# Nanobody mutations against a LuxR-type helix-turn-helix protein

This site on an HTH luxR-type domain-containing protein from Roseobacteraceae mixes greasy and charged side chains across helices and loops. A nanobody must cover the nonpolar surface without stripping water from polar groups it cannot pair with. All structures and binding outcomes here come from computed predictions, not measurements.

Target sequence: METISLNTFTPSHSNFVPVMAPGITPPDDLKPSLTRRETEVLTWVACGKSNGCIADILGISYHTVDTHIRRIMLKFDVVSRTTAAVKAAQLGMLPAV

Starting nanobody: QVQLQESGGGLVQPGGSLRLSCAASGSSFIIGIMGWYRQAPGKQRELVAAITRRGNAGYADSVKGRFTISRDNAKNTVYLQMNSLKPEDTAVYYCTALTLEDLRWYWGQGTQVTVSS

Numbering is sequential along each chain rather than by an antibody scheme. Mutations are always in the binder, and the residues they contact belong to the target. Each mutant is built on and compared with the template, the best design so far.

## 1. Positions 50, 52 and 105

This mutant combines p.Ala50Gln, p.Thr52Arg and p.Trp105Asn. In CDR2, Ala50 rests on target Val79, while Thr52 hydrogen-bonds to Asp77 and contacts Val78. CDR3 Trp105 lies against Arg70. The predicted effect on binding is strongly detrimental, and no reliable pose emerges. Two long side chains may crowd the snug CDR2 contact, though losing the indole could also matter.

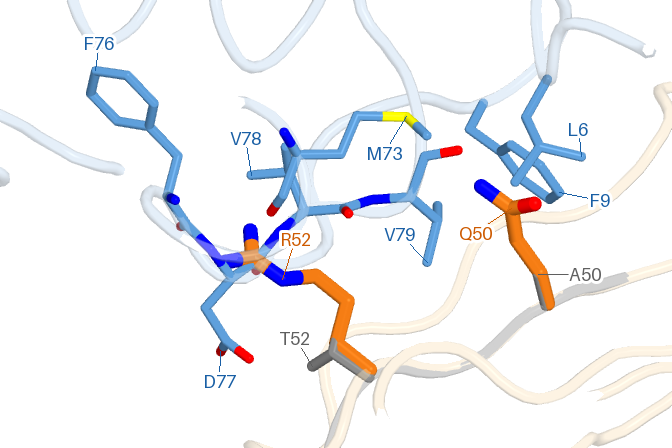
Mutations p.Thr52Arg and p.Ala50Gln overlaid on the template pose near target Asp77, Val78 and Val79, with old side chains gray, new ones orange and target residues blue. The close-ups each come from a single predicted structure, whose polar contacts are dashed; the text counts only contacts that most of the models share.

## 2. Positions 51, 52 and 104

Here p.Ile51Trp, p.Thr52Tyr and p.Arg104His replace the Asp77-bonded threonine and two residues that graze target Val79 and Arg70, respectively. The mutant scores a large loss in predicted affinity. Its placement is uncertain, perhaps because tyrosine holds its hydroxyl too far out to replace threonine's.

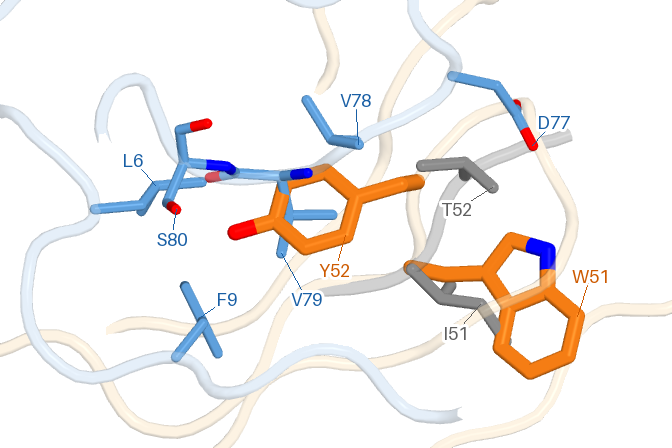
Mutations p.Thr52Tyr and p.Ile51Trp overlaid on the template pose near target Asp77 and Val79.

## 3. Positions 28, 58 and 101

The mutations are p.Ser28Asn, p.Gly58Glu and p.Glu101Gln. Only Gly58, in CDR2, approaches the target, brushing Phe9 and Val79. This mutant is predicted to bind more avidly and becomes the template. In a shifted pose, Glu58 leans on Val79 and hydrogen-bonds to Thr83, while the other two make no steady contact. Glutamate's nonpolar stem and polar tip plausibly suit this mixed patch, although its contribution is not isolated.

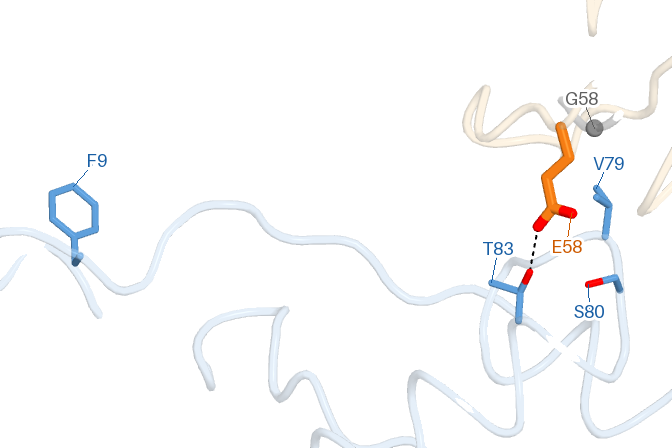
Mutation p.Gly58Glu with target Phe9, Val79, Ser80 and Thr83.

## 4. Positions 58, 98 and 100

Mutation p.Glu58Ala removes the side chain reaching target Val79 and Thr83. With it, p.Leu98Ile and p.Leu100Glu alter two CDR3 leucines covering Leu74, the first also touching Arg70. Predicted binding is much lower. The binder moves: Ala58 meets Ile4, Ile98 keeps only Arg70, and Glu100 scarcely reaches Leu74. The lost Thr83 bond and thinner coverage of Leu74 may both contribute.

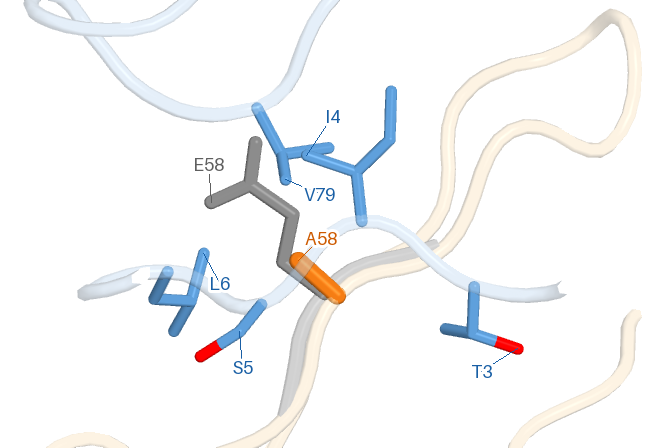
Mutation p.Glu58Ala near target Ile4 and Val79, with the template overlaid on the new pose.

## 5. Positions 54, 56 and 98

This mutant carries p.Arg54Tyr, p.Asn56Arg and p.Leu98Gly. Arg54 lies against target Asp77, Asn56 hydrogen-bonds to its side chain and backbone, and Leu98 covers Arg70 and Leu74. The computed effect is detrimental. After a shift, Tyr54 meets Pro26, Arg56 grazes Pro18 and Gly98 hardly touches Leu74. Binder Thr52, Glu58 and Leu103 lose their hydrogen bonds. A new Arg53 backbone bond to Asp77 and Leu103 packing on Leu74 and Lys75 apparently cannot compensate.

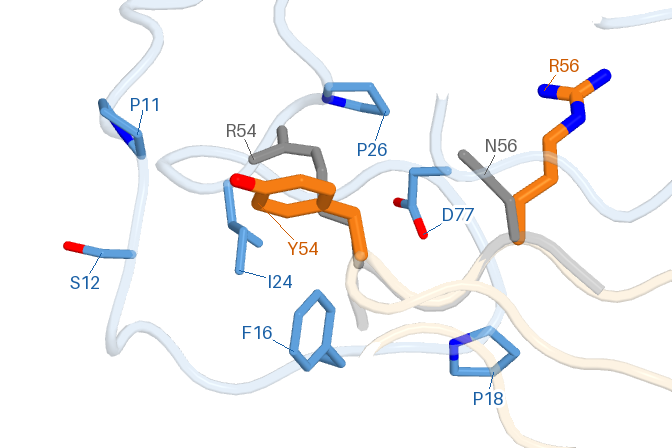
Mutations p.Arg54Tyr and p.Asn56Arg near target Pro18, Pro26 and Asp77, with the template overlaid on the new pose.

## 6. Positions 52 and 103

Mutation p.Thr52Tyr recurs, now with p.Leu103Tyr. Thr52 bonds to target Asp77, while CDR3 Leu103 contacts Arg71 and bonds to Arg70 through its backbone. Modelled affinity falls steeply, and no dependable pose remains. Either ring may be too bulky for its site.

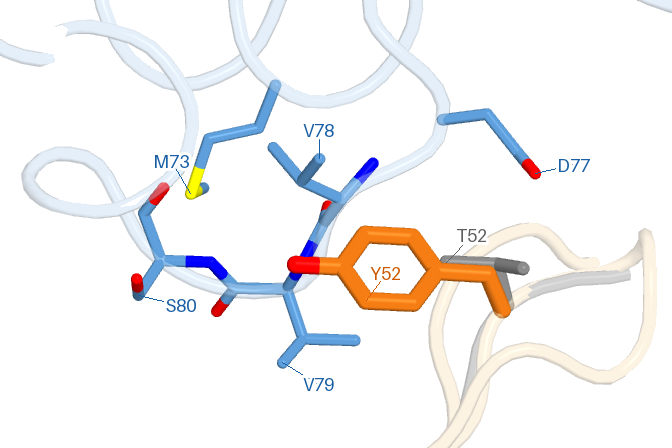
Mutation p.Thr52Tyr overlaid on the template pose near target Asp77 and Val78.

## 7. Positions 51, 54 and 103

Mutations p.Ile51Leu, p.Arg54Gln and p.Leu103Gln alter a marginal contact with target Val79, packing on Asp77 and the contact with Arg70 and Arg71, respectively. The mutant is expected to bind far less avidly. It cannot be placed with confidence. The glutamines may forfeit both an attraction to Asp77 and nonpolar packing along the Arg71 stem.

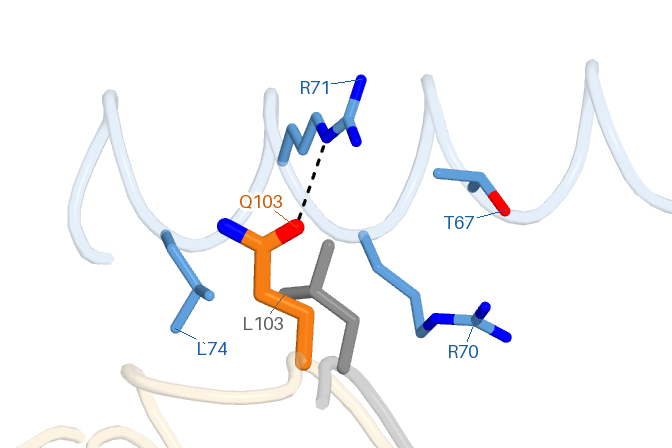
Mutation p.Leu103Gln with target Arg70, Arg71 and Leu74.

## 8. Positions 33, 100 and 103

The mutations are p.Ile33Val, p.Leu100Arg and p.Leu103Phe. CDR1 Ile33 bridges target Leu74 and Val79, Leu100 covers Leu74, and Leu103 meets Arg70 and Arg71. Computed binding is much lower. In the shifted pose, Val33 retains only Val79, Arg100 still contacts Leu74, and Phe103 keeps leucine's contacts and adds Leu74. These modest changes do not explain so large a loss, though positive charge near the target's arginines may contribute.

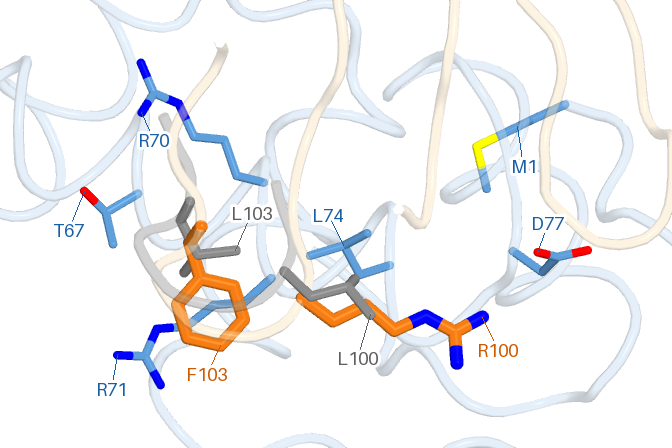
Mutations p.Leu103Phe and p.Leu100Arg with target Arg70, Arg71 and Leu74.

## 9. Positions 54, 58 and 98

Here p.Arg54Lys, p.Glu58Phe and p.Leu98Trp replace residues contacting target Asp77, the Val79–Thr83 patch and the Arg70–Leu74 patch, respectively. The predicted effect is strongly detrimental, leaving no credible pose. Lysine conserves charge, so suspicion falls on the rings: phenylalanine cannot bond to Thr83, and tryptophan may crowd the helix.

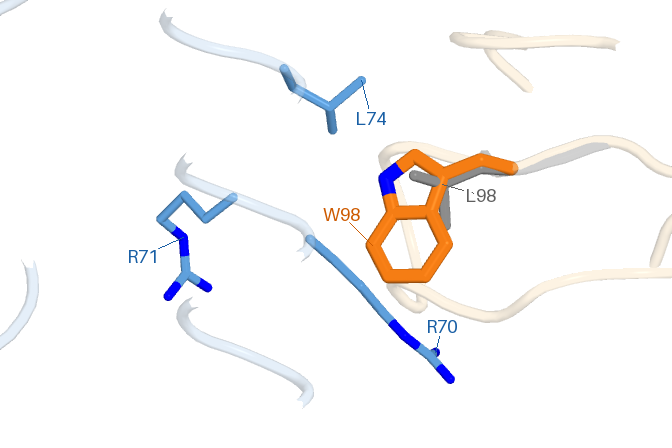
Mutation p.Leu98Trp overlaid on the template pose near target Arg70, Arg71 and Leu74.

## 10. Positions 58 and 98

Mutations p.Glu58Arg and p.Leu98Phe change the partner of target Thr83 and the leucine spanning Arg70 and Leu74. The result is a large loss in computed affinity, with the binder's position unresolved. Charge reversal near target Arg81 and extra bulk against the helix are both plausible causes.

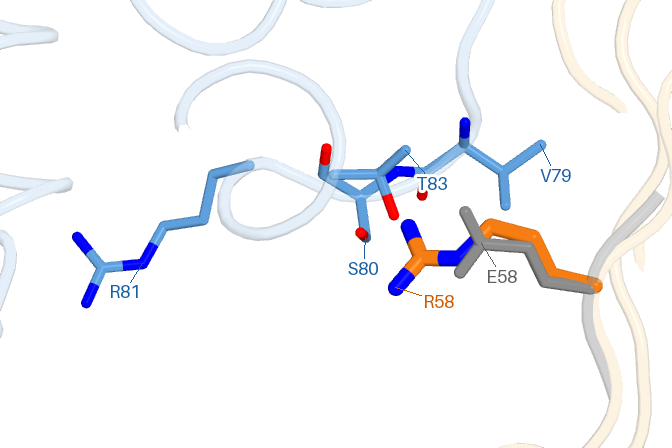
Mutation p.Glu58Arg overlaid on the template pose near target Val79, Arg81 and Thr83.

## 11. Positions 53 and 100

This mutant pairs p.Arg53Ser with p.Leu100Glu. Arg53 only skims target Asp77, and Leu100 rests on Leu74. The mutant is predicted to bind more avidly and becomes the template. The pose shifts, but both new residues keep the old contacts, leaving the gain unexplained. A more negative binder may suit the arginine-bearing helix. Glu100 also appears in mutant 4, suggesting that the accompanying mutations drive that loss.

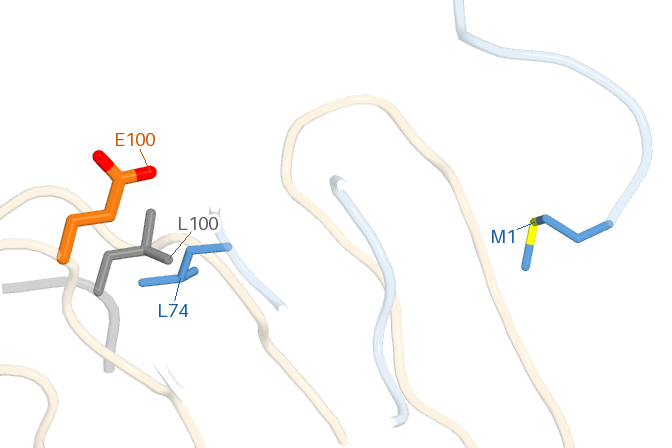
Mutation p.Leu100Glu with target Met1 and Leu74.

## 12. Positions 52, 58 and 99

The mutations are p.Thr52Val, p.Glu58Val and p.Thr99Leu. Thr52 bonds to target Asp77, Glu58 now bonds to both Ser80 and Thr83, and Thr99 grazes Leu74. Predicted binding is much lower, without a trustworthy pose. Valine mimics threonine's shape but lacks its hydroxyl, so lost hydrogen bonding at 52 and 58 is a likely explanation.

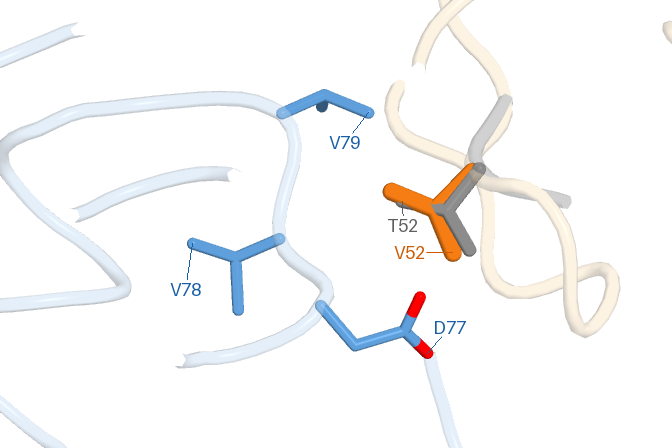
Mutation p.Thr52Val overlaid on the template pose near target Asp77, Val78 and Val79.

## 13. Positions 53, 57 and 100

This mutant combines p.Ser53Arg, p.Ala57Thr and p.Glu100Arg. Ser53 brushes target Asp77, Ala57 has no steady partner, and Glu100 lies on Leu74. The modelled effect on binding is detrimental. Contacts at all three positions are unchanged and offer no explanation, but added positive charge near Arg70 and Arg71 could be responsible.

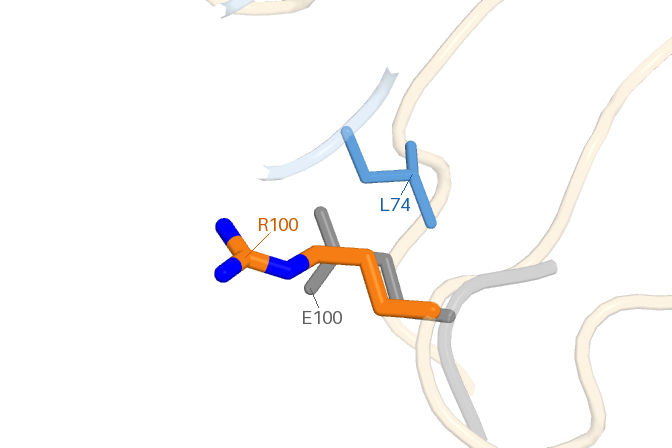
Mutation p.Glu100Arg with target Leu74.

## 14. Positions 33, 53 and 55

Here p.Ile33Gln accompanies p.Ser53Val and p.Gly55Ser. Ile33 covers target Met73, Leu74 and Val79, Ser53 skims Asp77, and Gly55 makes no steady contact. Predicted affinity drops. In a shifted pose, Gln33 keeps Leu74 and Val79 and bonds to the backbones of Met73 and Val78. The backbones of binder Val53 and Arg54 bond to Asp77, while Ser55 stays free. These bonds may not repay the cost of burying an amide in a greasy patch.

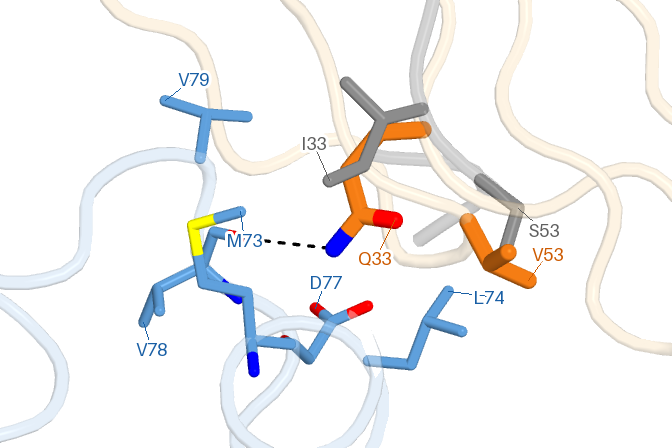
Mutations p.Ile33Gln and p.Ser53Val with target Met73, Leu74, Asp77 and Val79.

## 15. Positions 31, 53 and 99

The mutations are p.Ile31Val, p.Ser53Arg and p.Thr99Ile. Ile31 has no steady contact, while Ser53 and Thr99 graze target Asp77 and Leu74, respectively. The mutant is expected to bind more avidly and becomes the template. Val31 and Ile99 have no steady partners, but the pose shifts and Arg53 meets Thr25. Binder Arg54 gains packing on Asp28, a bond to its backbone and a salt bridge with Asp29. Reaching this acidic loop probably helps, and the contrast with mutant 13 suggests that Arg53's value depends on context.

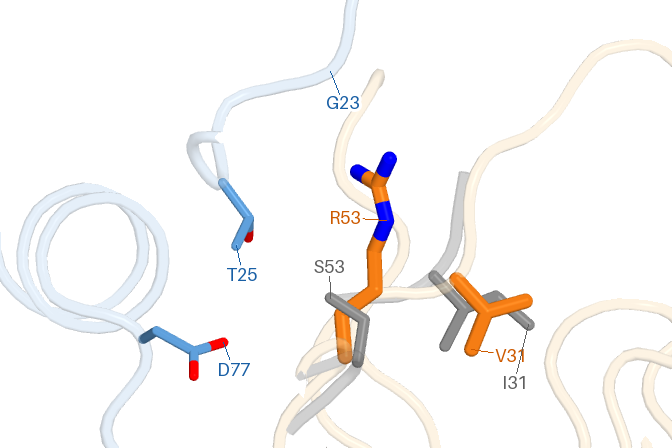
Mutations p.Ser53Arg and p.Ile31Val with target Gly23, Thr25 and Asp77, the previous template overlaid on the new pose.

## 16. Positions 100 and 104

This mutant pairs p.Glu100Arg with p.Arg104Ser. Glu100 now contacts target Ile24 and Leu74, bonding to the Ile24 and Thr25 backbones and the Thr25 side chain. Arg104 lies on Pro11 and Ser12. Computed binding is lower. The binder shifts, Arg100 keeps only Leu74, and Ser104 just reaches Arg70. Binder Arg54 loses its hold on Asp28 and its backbone bond to Asp77. Arginine cannot accept hydrogen bonds as glutamate does, which probably loosens the target loop.

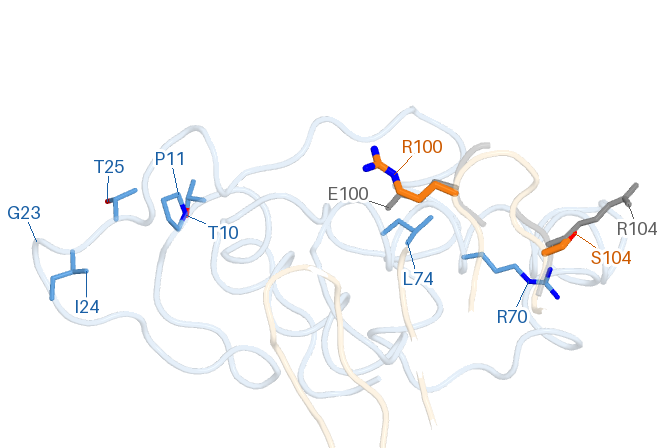
Mutations p.Glu100Arg and p.Arg104Ser with target Pro11, Ile24, Thr25, Arg70 and Leu74.

## 17. Positions 28, 53 and 102

The mutations are p.Asn28Ile, p.Arg53Met and p.Asp102Phe. Asn28 contacts target Val17 and Pro18, Arg53 contacts Thr25, and Asp102 contacts Ser14. The predicted effect is strongly detrimental. In the altered pose, Ile28 and Phe102 lack steady partners and Met53 only grazes Asp77. Binder Arg54 loses its bonds to Asp28 and Asp29, and Glu100 its bond to the Thr25 backbone. The nonpolar replacements appear to disfavor the pose that engages these loops.

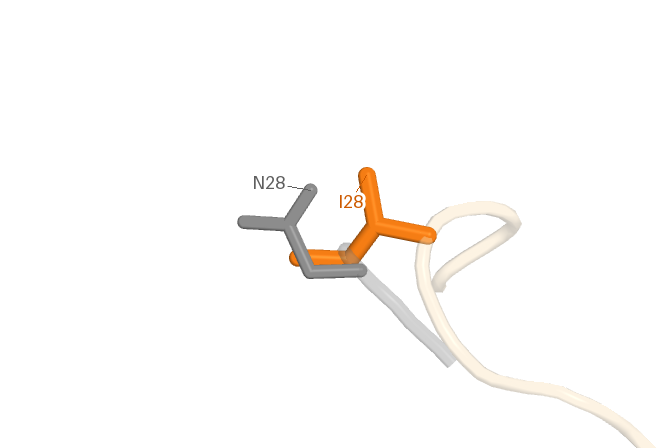
Mutation p.Asn28Ile, with the template overlaid on the new pose and no target residue close enough to draw.

## 18. Positions 98, 100 and 104

Mutations p.Leu98Trp, p.Glu100Tyr and p.Arg104Ser replace the leucine on target Arg70 and Leu74, the glutamate bonded to Ile24 and Thr25, and the arginine on Pro11 and Ser12. Modelled affinity falls sharply, and no reliable pose is found. Two large rings may crowd Leu74 while the carboxylate's bonds are lost.

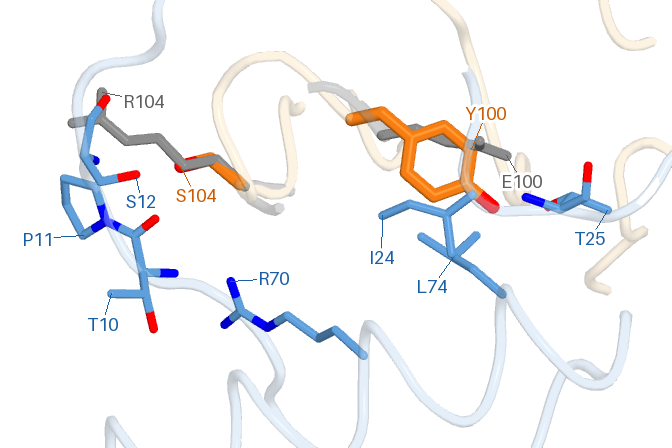
Mutations p.Glu100Tyr and p.Arg104Ser overlaid on the template pose near target Pro11, Ile24, Thr25 and Leu74.

## What the predictions favor

Mutant 15 is the best design, with a confidently modelled interface and far better predicted binding than the start. It carries p.Ser28Asn, p.Ile31Val, p.Gly58Glu, p.Thr99Ile, p.Leu100Glu and p.Glu101Gln.

Final nanobody: QVQLQESGGGLVQPGGSLRLSCAASGSNFIVGIMGWYRQAPGKQRELVAAITRRGNAEYADSVKGRFTISRDNAKNTVYLQMNSLKPEDTAVYYCTALIEQDLRWYWGQGTQVTVSS

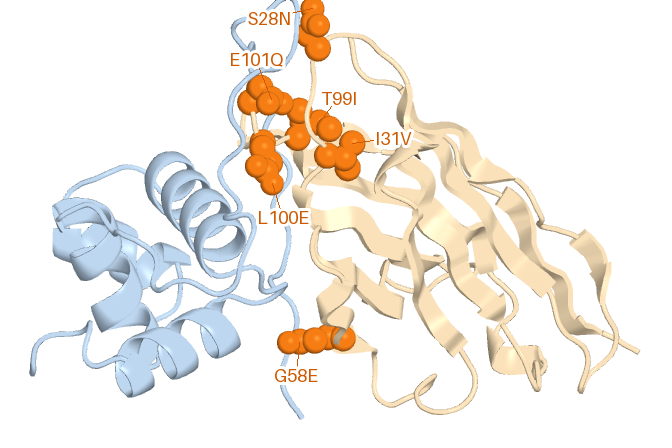
The final complex, with the target pale blue, the binder pale orange and side chains differing from the start as orange spheres.

Because mutations come in groups, each preference is an inference. The predictions favor aliphatic binder residues, Ile33, Leu98 and Leu103, against target Met73, Leu74, Val79 and the stems of Arg70 and Arg71, with a small Ala50 beside Val79. Target Asp77 is best served by the compact hydrogen-bond donors Thr52 and Asn56.

Around this core, the models favor binder Glu58 toward target Thr83, Glu100 toward the Ile24–Thr25 loop, and Arg54 toward Asp28 and Asp29. Binder Asn28, Asp102 and Arg104 extend contact along the target's N-terminal loop. The predictions disfavor designs with aromatic rings at binder positions 52, 58, 98 or 103, arginine at 58 or 100, or no hydroxyl at 52.